The target was a predicted ester cyclase from Halobacteria, possibly a single domain of it.

Target sequence: MIIPENERLVRDFVADVLNDKRYDAITEYCHEDVVMHRPGDVDEVGLDAYIEHYRHLHRAFPDFHATIEDALADGDRVGLRLALTGTHEGELLGRAPTGTSVSFSAQIIYRLSDGRIAEEWHESDRLGLLRQLSAL

Starting nanobody, numbered sequentially along the chain: QVQLQESGGGLVQAGGSLRLSCVASGRGFFIDLVVWFRQAPGKERKFVAAIKGGNTLLAESVKGRFTISRDNAKNTVHLQMNSLKPEDTAVYYCHSDDFFSGKSYWGKGTQVTVSS

Predicted starting complex, target first:
């Protein structure tokens, strides 16, 4: 089985950054002007924004883990289907820490240029996450 | 920067109805997920209802009585509150959350008081 180079790069990014919390590695995986597309059409640009996103996520879920359920590569695009888990220990979605163990899904499309991540599009089941945090 | 403003609160007798509105202004539109919370004096803030796209979530205590809806043309989310009870008395807050940056937007709140 041949794994495309772009797919291997994105798989390594998930392991090093999302799971192993190596924020210094972001500068090696991503362009300086990397674009993180947001719901509601206000994009975040740059390495500092990308690093802060993962720091925020990991503050909310110190034991955060992403499992790649599917990966598809076509040209300069890589698509991932992710299963995400964690324990809610920092403020998130208007909720103070609840200690709840959560599981939710995400899908991310990455576009790569010159062997580095140039932009991403993210969707995740945040309403399902809120339901799990609000089961009172 | 997004600014949220609630309106529609007031004093109502038990069994009555109120319709709250949350209007977004400033840069951008509502982030995908919009949530209503409420807080009674001396109590923690509690979840009431949420809307994301066309999907909604309601707290068990308000199911069948409250409805949440969105009017994208007016950048407004509504909370229709029917069959109000004294236990619904609280300040109601509109909240929008940017999951990616961790930026959180809160309205100033609108008081709902339900008399017996």
């Amino acid at each position: 089985m041949i794994i495309p180079e772009n797919e291997r790069l994105v798989r390594d990014f998930v392991a090093d950054v999302l799971n192993d919390k190596r924020y210094d590695a972001i500068t090696e995986y991503c362009h300086e002007d990397v674009v993180m597309h947001r719901p509601g059409d206000v994009d975040e640009v740059g390495l500092d924004a990308y690093i802060e996103h993962y720091r925020h996520l990991h503050r909310a879920f110190p034991d955060f883990h992403a499992t790649i359920e599917d990966a598809l590569a076509d040209g300069d695009r890589v698509g991932l289907r992710l299963a995400l888990t964690g324990t809610h220990e920092g403020e998130l979605l208007g909720r103070a820490p609840t200690g709840t163990s959560v599981s939710f899904s995400a899908q991310i499309i990455y576009r790569l240029s010159d062997g580095r991540i140039a932009e991403e599009w993210h969707e995740s089941d945040r309403l399902g996450l809120l339901r799990q945090l609000s089961a009172l | 920067q997004v600014q949220l403003q609630e309106s529609g609160g007031g004093l109502v007798q038990a069994g009555g109805s109120l319709r709250l509105s949350c209007v977004a202004s400033g840069r951008g539109f509502f982030i995908d997920l919009v949530v209503w919370f409420r807080q009674a004096p001396g109590k923690e803030r509690k979840f009431v209802a949420a809307i994301k796209g066309g999907n909604t979530l309601l707290a068990e205590s308000v199911k069948g009585r409250f409805t949440i809806s969105r009017d994208n043309a007016k950048n407004t989310v509504h909370l229709q509150m029917n069959s109000l009870k004294p236990e619904d008395t609280a300040v109601y807050y509109c909240h929008s959350d940017d999951f990616f940056s961790g930026k959180s937007y809160w309205g100033k709140g609108t008081q709902v008081t339900v008399s017996s």

Every structure and binding outcome here came from prediction, not measurement.

The first mutant combined Asn55Thr and Thr56Tyr in CDR2 with Phe100His in CDR3. Asn55 and Thr56 had only grazed target Leu127, while Phe100 had rested against target Arg38, His53 and His122. Predicted affinity after these replacements was reduced. Thr55 settled against target Leu127, but binder Leu57 lost that contact, and His100 no longer packed against target Arg38. The smaller, more polar ring may have filled its site less well, though its effect was not isolated.

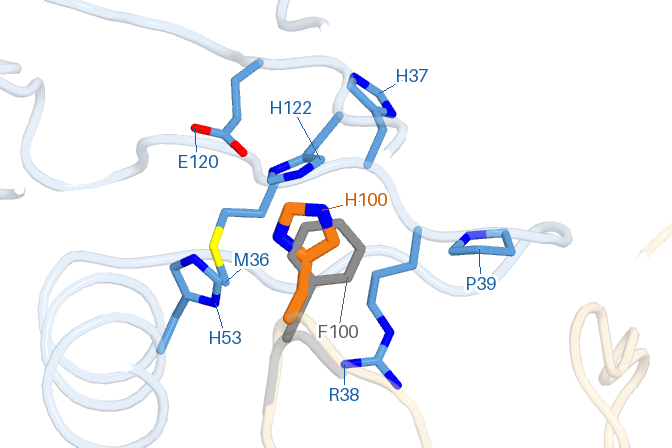
Phe100His near target Arg38, His53 and His122, with the old side chain gray, the new one orange and target residues blue. Only one of the repeated predictions is pictured each time, with dashes for its possible hydrogen bonds; the text counts only contacts that most of the models share.

Asp98Asn removed a CDR3 charge that had paired with target Arg38 but also lay near target Glu44. In silico, affinity was on par with the working design, still the starting sequence. Asn98 only brushed target Arg38, Asp41 and Glu44, so relief of repulsion may have offset the lost salt bridge. The replacement was not kept.

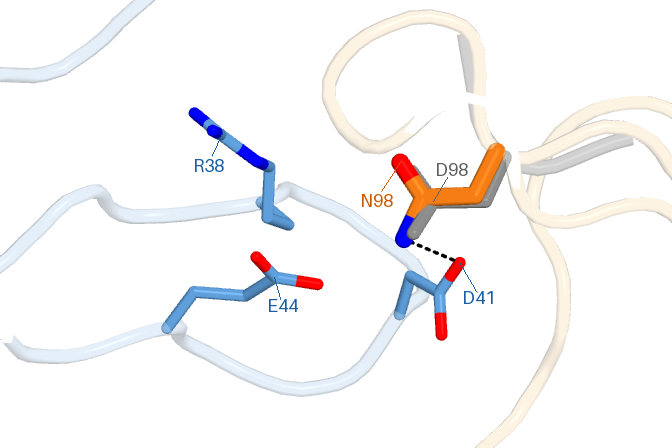
Asp98Asn beside target Arg38, Asp41 and Glu44.

Asp97Leu, Phe100Val and Gly102Arg changed CDR3 together. Asp97 had hydrogen-bonded to the target backbone at Leu93 and Gly94, Phe100 had lain against target Arg38, His53 and His122, and Gly102 had skimmed target His56. With these in place, the binder was predicted to underperform the working design by a wide margin. No reliable pose emerged, leaving the loss of the hydrogen bonds and the ring as plausible but unconfirmed causes.

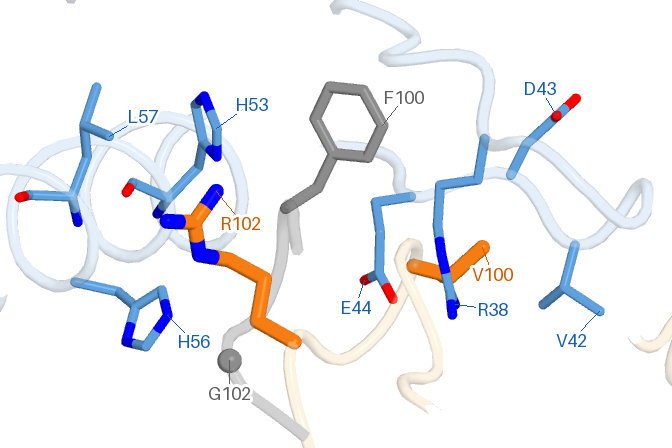
Phe100Val and Gly102Arg overlaid on the working design's pose, near target Arg38, Glu44, His53 and His56.

Phe29Met altered a CDR1 residue at the fringe of target Gly40, and Asp97Val replaced the partner of the target's Leu93–Gly94 backbone. Relative to the working design, the pair made the modelled interaction much weaker. The binder could not be placed with confidence. Valine, like leucine, cannot form side-chain hydrogen bonds, which suggested a need for Asp97, although it was never changed alone.

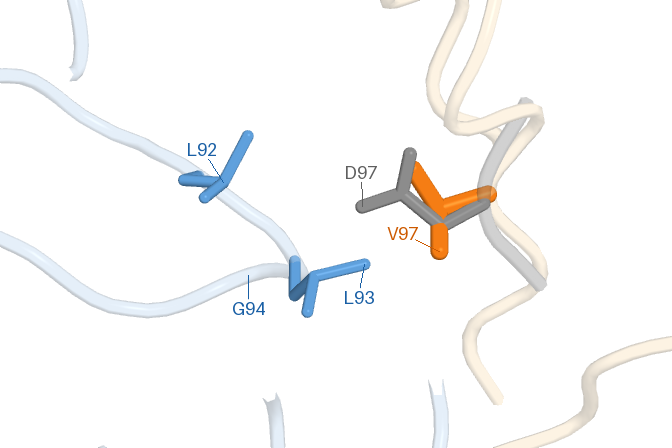
Asp97Val beside target Leu92, Leu93 and Gly94.

The next mutant carried Asp32Ile, Leu57Phe and Phe99Leu. Asp32 in CDR1 had paired with target Arg126, and binder Leu57 in CDR2 had covered target Leu127, Leu130 and Arg131. Phe99 in CDR3 had nestled among the target's Leu57, Leu92, Phe104 and Arg126. Binding was expected to fall sharply. With no dependable pose, the cost of removing a charge could not be separated from that of reshaping the hydrophobic contacts.

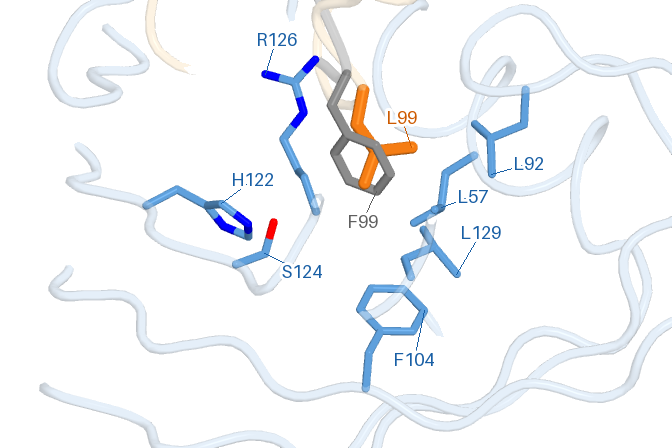
Phe99Leu among target Leu57, Leu92, Phe104 and Arg126.

Gly102Val added a side chain where CDR3 had scarcely reached target His56. Computed affinity afterwards was essentially unchanged. Val102 leaned on Glu52 and His56 of a target helix, but a nonpolar group probably gained little on that polar surface. Glycine stayed.

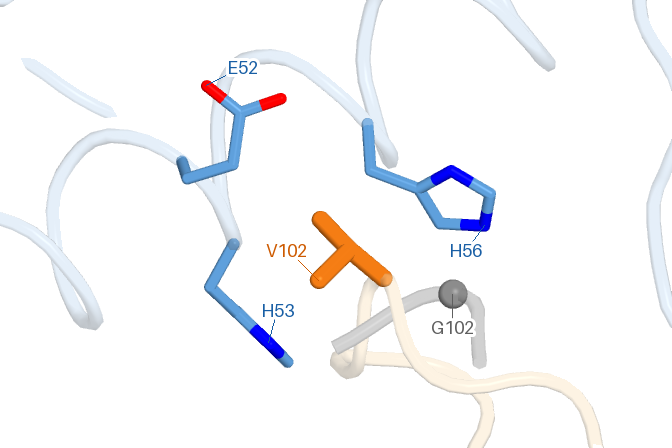
Gly102Val next to target Glu52, His53 and His56.

Leu33Thr, Lys52Met and Leu57Trp came together. Leu33 in CDR1 had lightly touched target Leu93, Arg126 and Leu127, Lys52 in CDR2 had formed a salt bridge with target Glu123, and binder Leu57 had lain along the target's Leu127–Arg131 stretch of helix. In silico, affinity declined steeply relative to the working design. Met52 retained packing without the salt bridge, and Trp57 missed target Leu130. Either loss could have contributed.

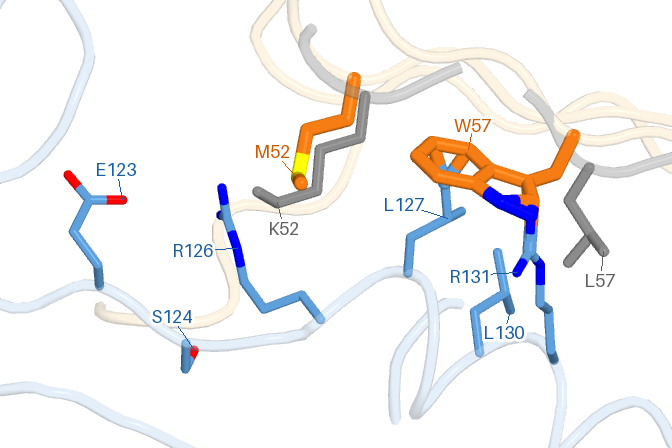
Lys52Met and Leu57Trp with target Glu123, Arg126, Leu127, Leu130 and Arg131.

Leu57Glu put a charge against the same helix, while Asp98Glu lengthened the partner of target Arg38. With both in place, the binder fell far short of the working design in the prediction. Glu57 paired with target Arg131 but left target Leu127 and Leu130. Glu98 lost target Arg38 and remained near the like charge of target Glu44. The new salt bridge apparently could not repay these losses.

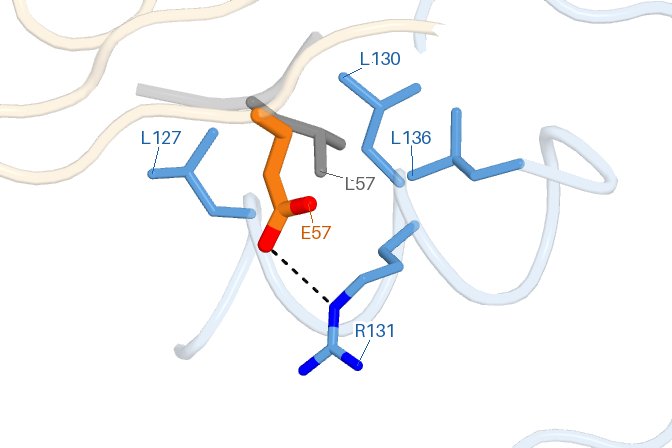
Leu57Glu facing target Leu127, Leu130, Arg131 and Leu136.

Leu33Asp charged a residue bordering target Leu93, Arg126 and Leu127, and Asp98Gly removed the side chain facing target Arg38. Together they made the predicted interaction much weaker than the working design's. No trustworthy pose was available to explain this. A carboxylate near leucines and a more flexible CDR3 were both possible liabilities.

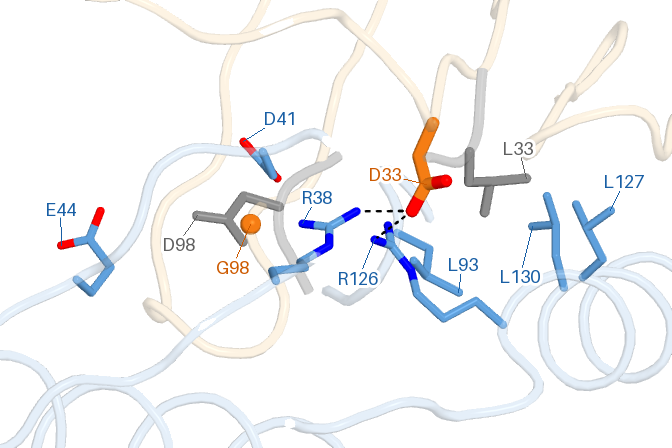
Leu33Asp and Asp98Gly with target Arg38, Leu93, Arg126 and Leu127.

Leu57Phe and Phe99Tyr enlarged the binder's contact with the target's Leu127–Arg131 stretch and the ring in the target pocket lined by Leu57, Leu92 and Phe104. The model expected binding to fall. Phe57 shifted to target Arg131 and Ser134, and Tyr99 lay against target His53, His122 and Arg126. Both had traded hydrophobic partners for more polar ones, a likely reason for the decline.

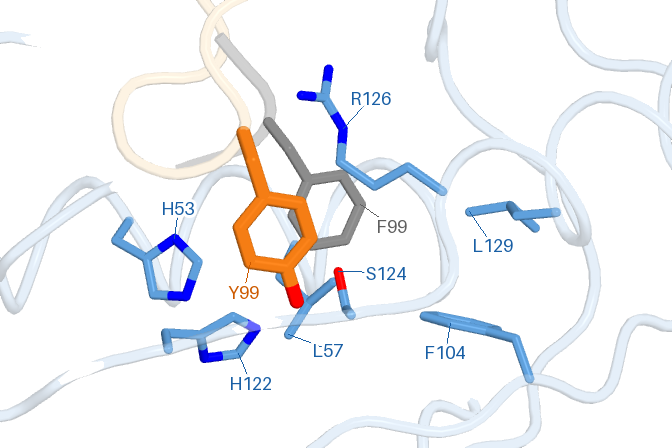
Phe99Tyr among target His53, Leu57, Phe104, His122 and Arg126.

Another mutant joined Ile31Asp in CDR1 to Phe100Tyr and Ser101Thr in CDR3. Ile31 had grazed target Arg38 and Pro39, Phe100 had packed against target Arg38, His53 and His122, and Ser101 had brushed target His56. Predicted affinity was improved, and this became the working design. Asp31 took over the salt bridge to target Arg126 from binder Asp32. Tyr100 kept the ring's contacts and added a hydrogen bond to the backbone of target His122, while Thr101 stayed peripheral. Binder Arg27 also paired with target Asp41. The new polar contacts probably helped, but no single replacement could be credited.

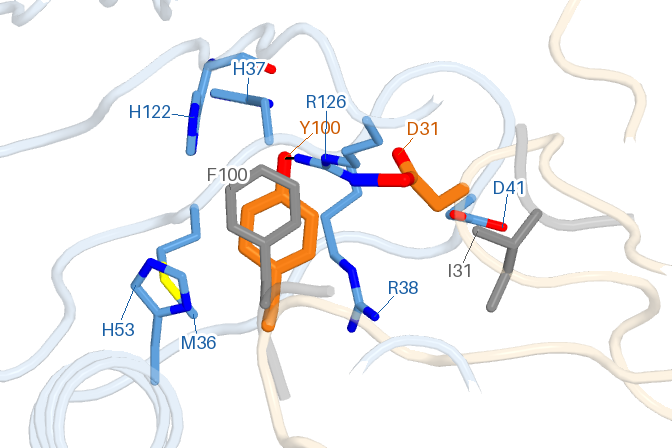
Phe100Tyr and Ile31Asp with target Arg38, His53, His122 and Arg126.

Asp31Tyr, Asp32Glu and Tyr100Glu followed. Asp31 had held target Arg126, Asp32 had been left without a steady partner, and Tyr100 had engaged target Arg38, His53 and His122. In silico, affinity declined relative to the working design. Tyr31 moved onto target Asp41. Both glutamates paired with target Arg126, and Glu100 hydrogen-bonded to target His122 and Ser124, but Glu32 sat near target Asp41 and Glu123. Repulsion and the cost of burying charge may have outweighed the added bonds.

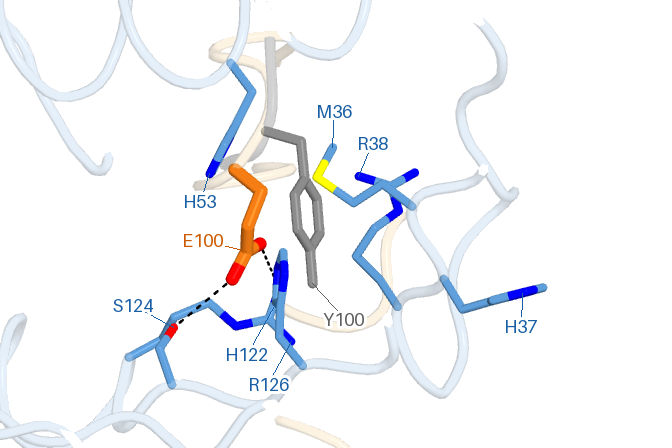
Tyr100Glu beside target Arg38, His53, His122, Ser124 and Arg126.

Arg27Phe and Phe30Leu in CDR1 were tried with Leu57Ile. Arg27 had paired with target Asp41, Phe30 had leaned on target Arg38, and binder Leu57 had covered target Leu127, Leu130 and Arg131. With these in place, the modelled binder underperformed the working design. Ile57 preserved the helix contacts, whereas Phe27 lay on target Val42 without a salt bridge and Leu30 hardly reached target Arg38. This pointed tentatively to the CDR1 changes.

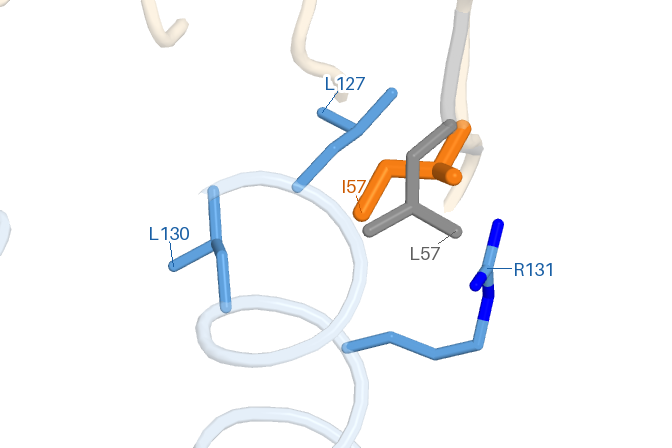
Leu57Ile against target Leu127, Leu130 and Arg131.

Asn55Arg in CDR2 and Ser104Gln in CDR3 lengthened residues that had only skimmed target Leu127 and Glu91, respectively. They made the predicted interaction stronger, and both entered the working design. Gln104 hydrogen-bonded to the backbone of target Gly94, while Arg55 remained loosely beside target Asp125 and Leu127. Glutamine's longer reach offered the more visible explanation, though neither replacement was tested alone.

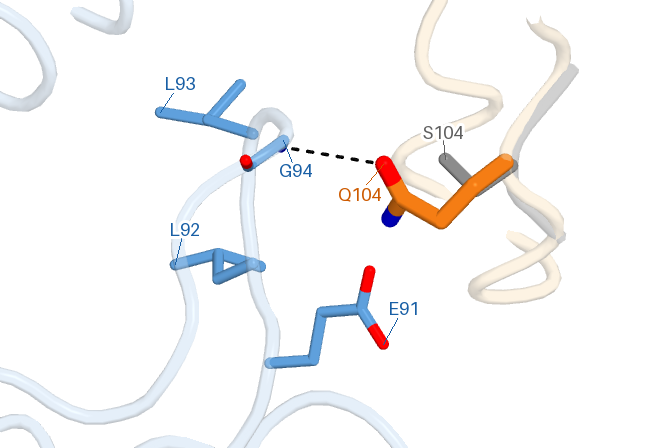
Ser104Gln beside the target loop from Glu91 to Gly94.

Asp98Ser shortened and neutralized the salt-bridge partner of target Arg38. Binding was expected to fall substantially. Ser98 found no lasting contact. Since asparagine had been tolerated, charge alone seemed an incomplete explanation: serine may have been too short, or the salt bridge may have mattered more in this later design.

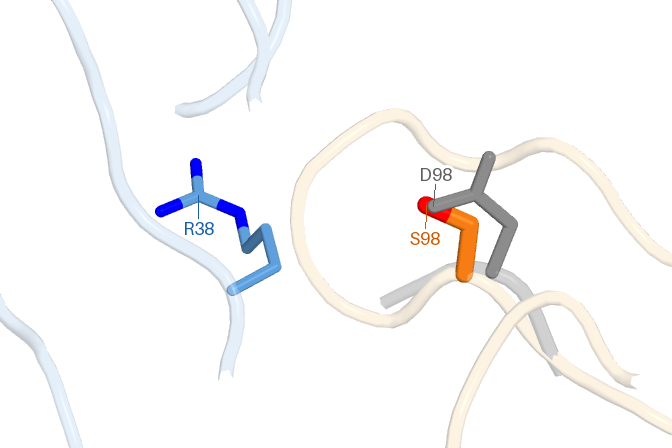
Asp98Ser near target Arg38.

Arg27Tyr was paired with Gly102Thr. Arg27 had bridged to target Asp41 and touched target Val42, and Gly102 had lain at the edge of target His56. Computed affinity after the pair was greatly reduced. Tyr27 kept only the Val42 contact, Thr102 met target Glu52 and His56, and binder Asp31 lost its bridge to target Arg126. Valine at 102 had made similar contacts harmlessly, so the lost salt bridges seemed the likelier cause.

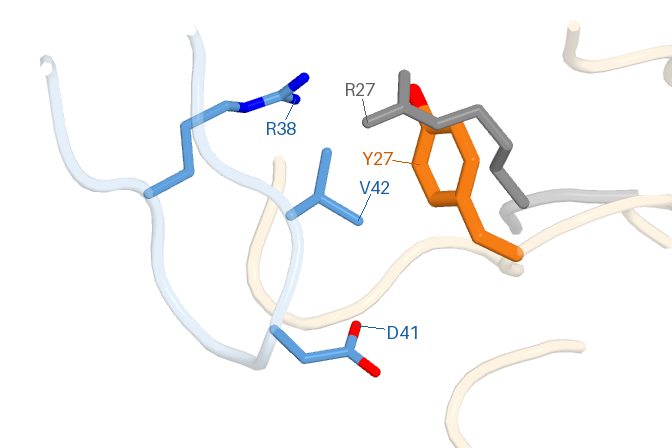
Arg27Tyr with target Arg38, Asp41 and Val42.

Phe99Trp enlarged a ring that by then touched target His53, Leu92 and Arg126. In silico, affinity improved over the working design, and the replacement was kept. Trp99 packed against the target's Leu57, Leu92, Phe104, Ser124, Arg126 and Leu129. It also hydrogen-bonded to target His122, with backbone hydrogen bonds to target His53 and His56. The indole probably filled the pocket more fully while offering a donor that suited it better than tyrosine's hydroxyl. The gain came even though binder Asp31 lost its salt bridge.

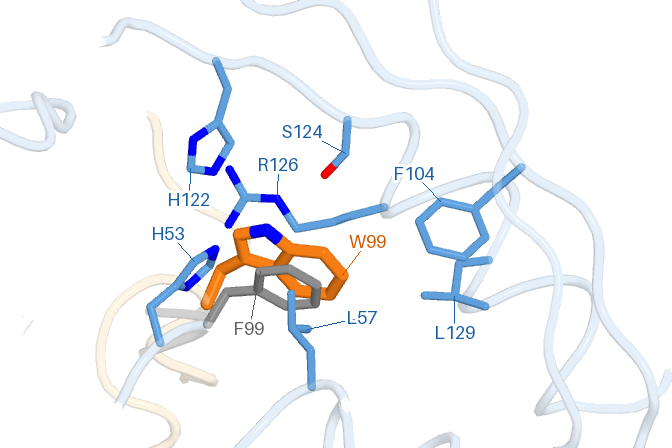
Phe99Trp among target His53, Leu57, Phe104, His122 and Leu129.

Lys52Glu reversed the charge that had paired with target Glu123 near target Arg126, and Trp99Phe returned the smaller ring to the pocket. With both in place, the binder was predicted to underperform the working design. Glu52 paired with target Arg126 instead, and Phe99 kept much of the hydrophobic packing but lacked tryptophan's hydrogen bonds. Undoing the earlier gain could have accounted for the result, so the effect of the charge reversal remained unclear.

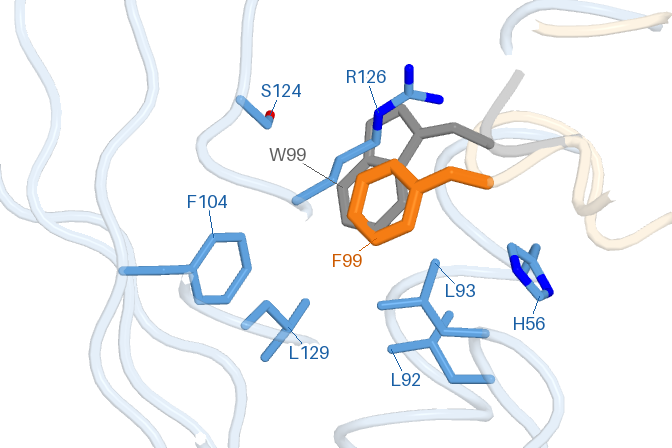
Trp99Phe among target Leu92, Leu93, Phe104, Arg126 and Leu129.

The best design overall carried Ile31Asp, Asn55Arg, Phe99Trp, Phe100Tyr, Ser101Thr and Ser104Gln. It was predicted to bind far better than the starting nanobody, with a confidently modelled interface.

Final sequence: QVQLQESGGGLVQAGGSLRLSCVASGRGFFDDLVVWFRQAPGKERKFVAAIKGGRTLLAESVKGRFTISRDNAKNTVHLQMNSLKPEDTAVYYCHSDDWYTGKQYWGKGTQVTVSS

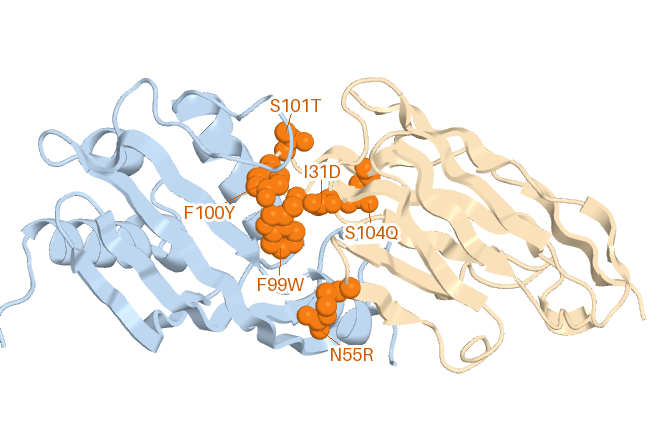
The final complex, with the target pale blue, the binder pale orange and side chains that differ from the start as orange spheres.

The predictions favored an interface centered on CDR3. The clearest preference was tryptophan at binder position 99, supplying bulk and a hydrogen bond in a largely hydrophobic pocket. Beside it they favored an aromatic residue at 100 against target Arg38 and His122, and aspartate at 98 facing target Arg38. Binder His95, Asp97 and Gln104 provided polar side chains for the target's Leu93–Gly94 backbone, flanked by framework Phe37 and Trp106, which were never varied.

Outside CDR3, where the evidence came from combined replacements, the predictions favored an aliphatic residue at binder position 57, which joined binder Val35 and Phe47 along the target helix bearing Leu130 and Arg131. They also favored lysine at 52 for target Glu123, an aspartate at 31 or 32 for target Arg126, and arginine at 27 near target Asp41. They disfavored serine at 98 and, less certainly, hydrophobic residues at 97, aromatics at 27, aromatic or acidic residues at 57, and polar residues at 33. Extra salt bridges did not rescue mutants that gave up established hydrophobic or aromatic packing.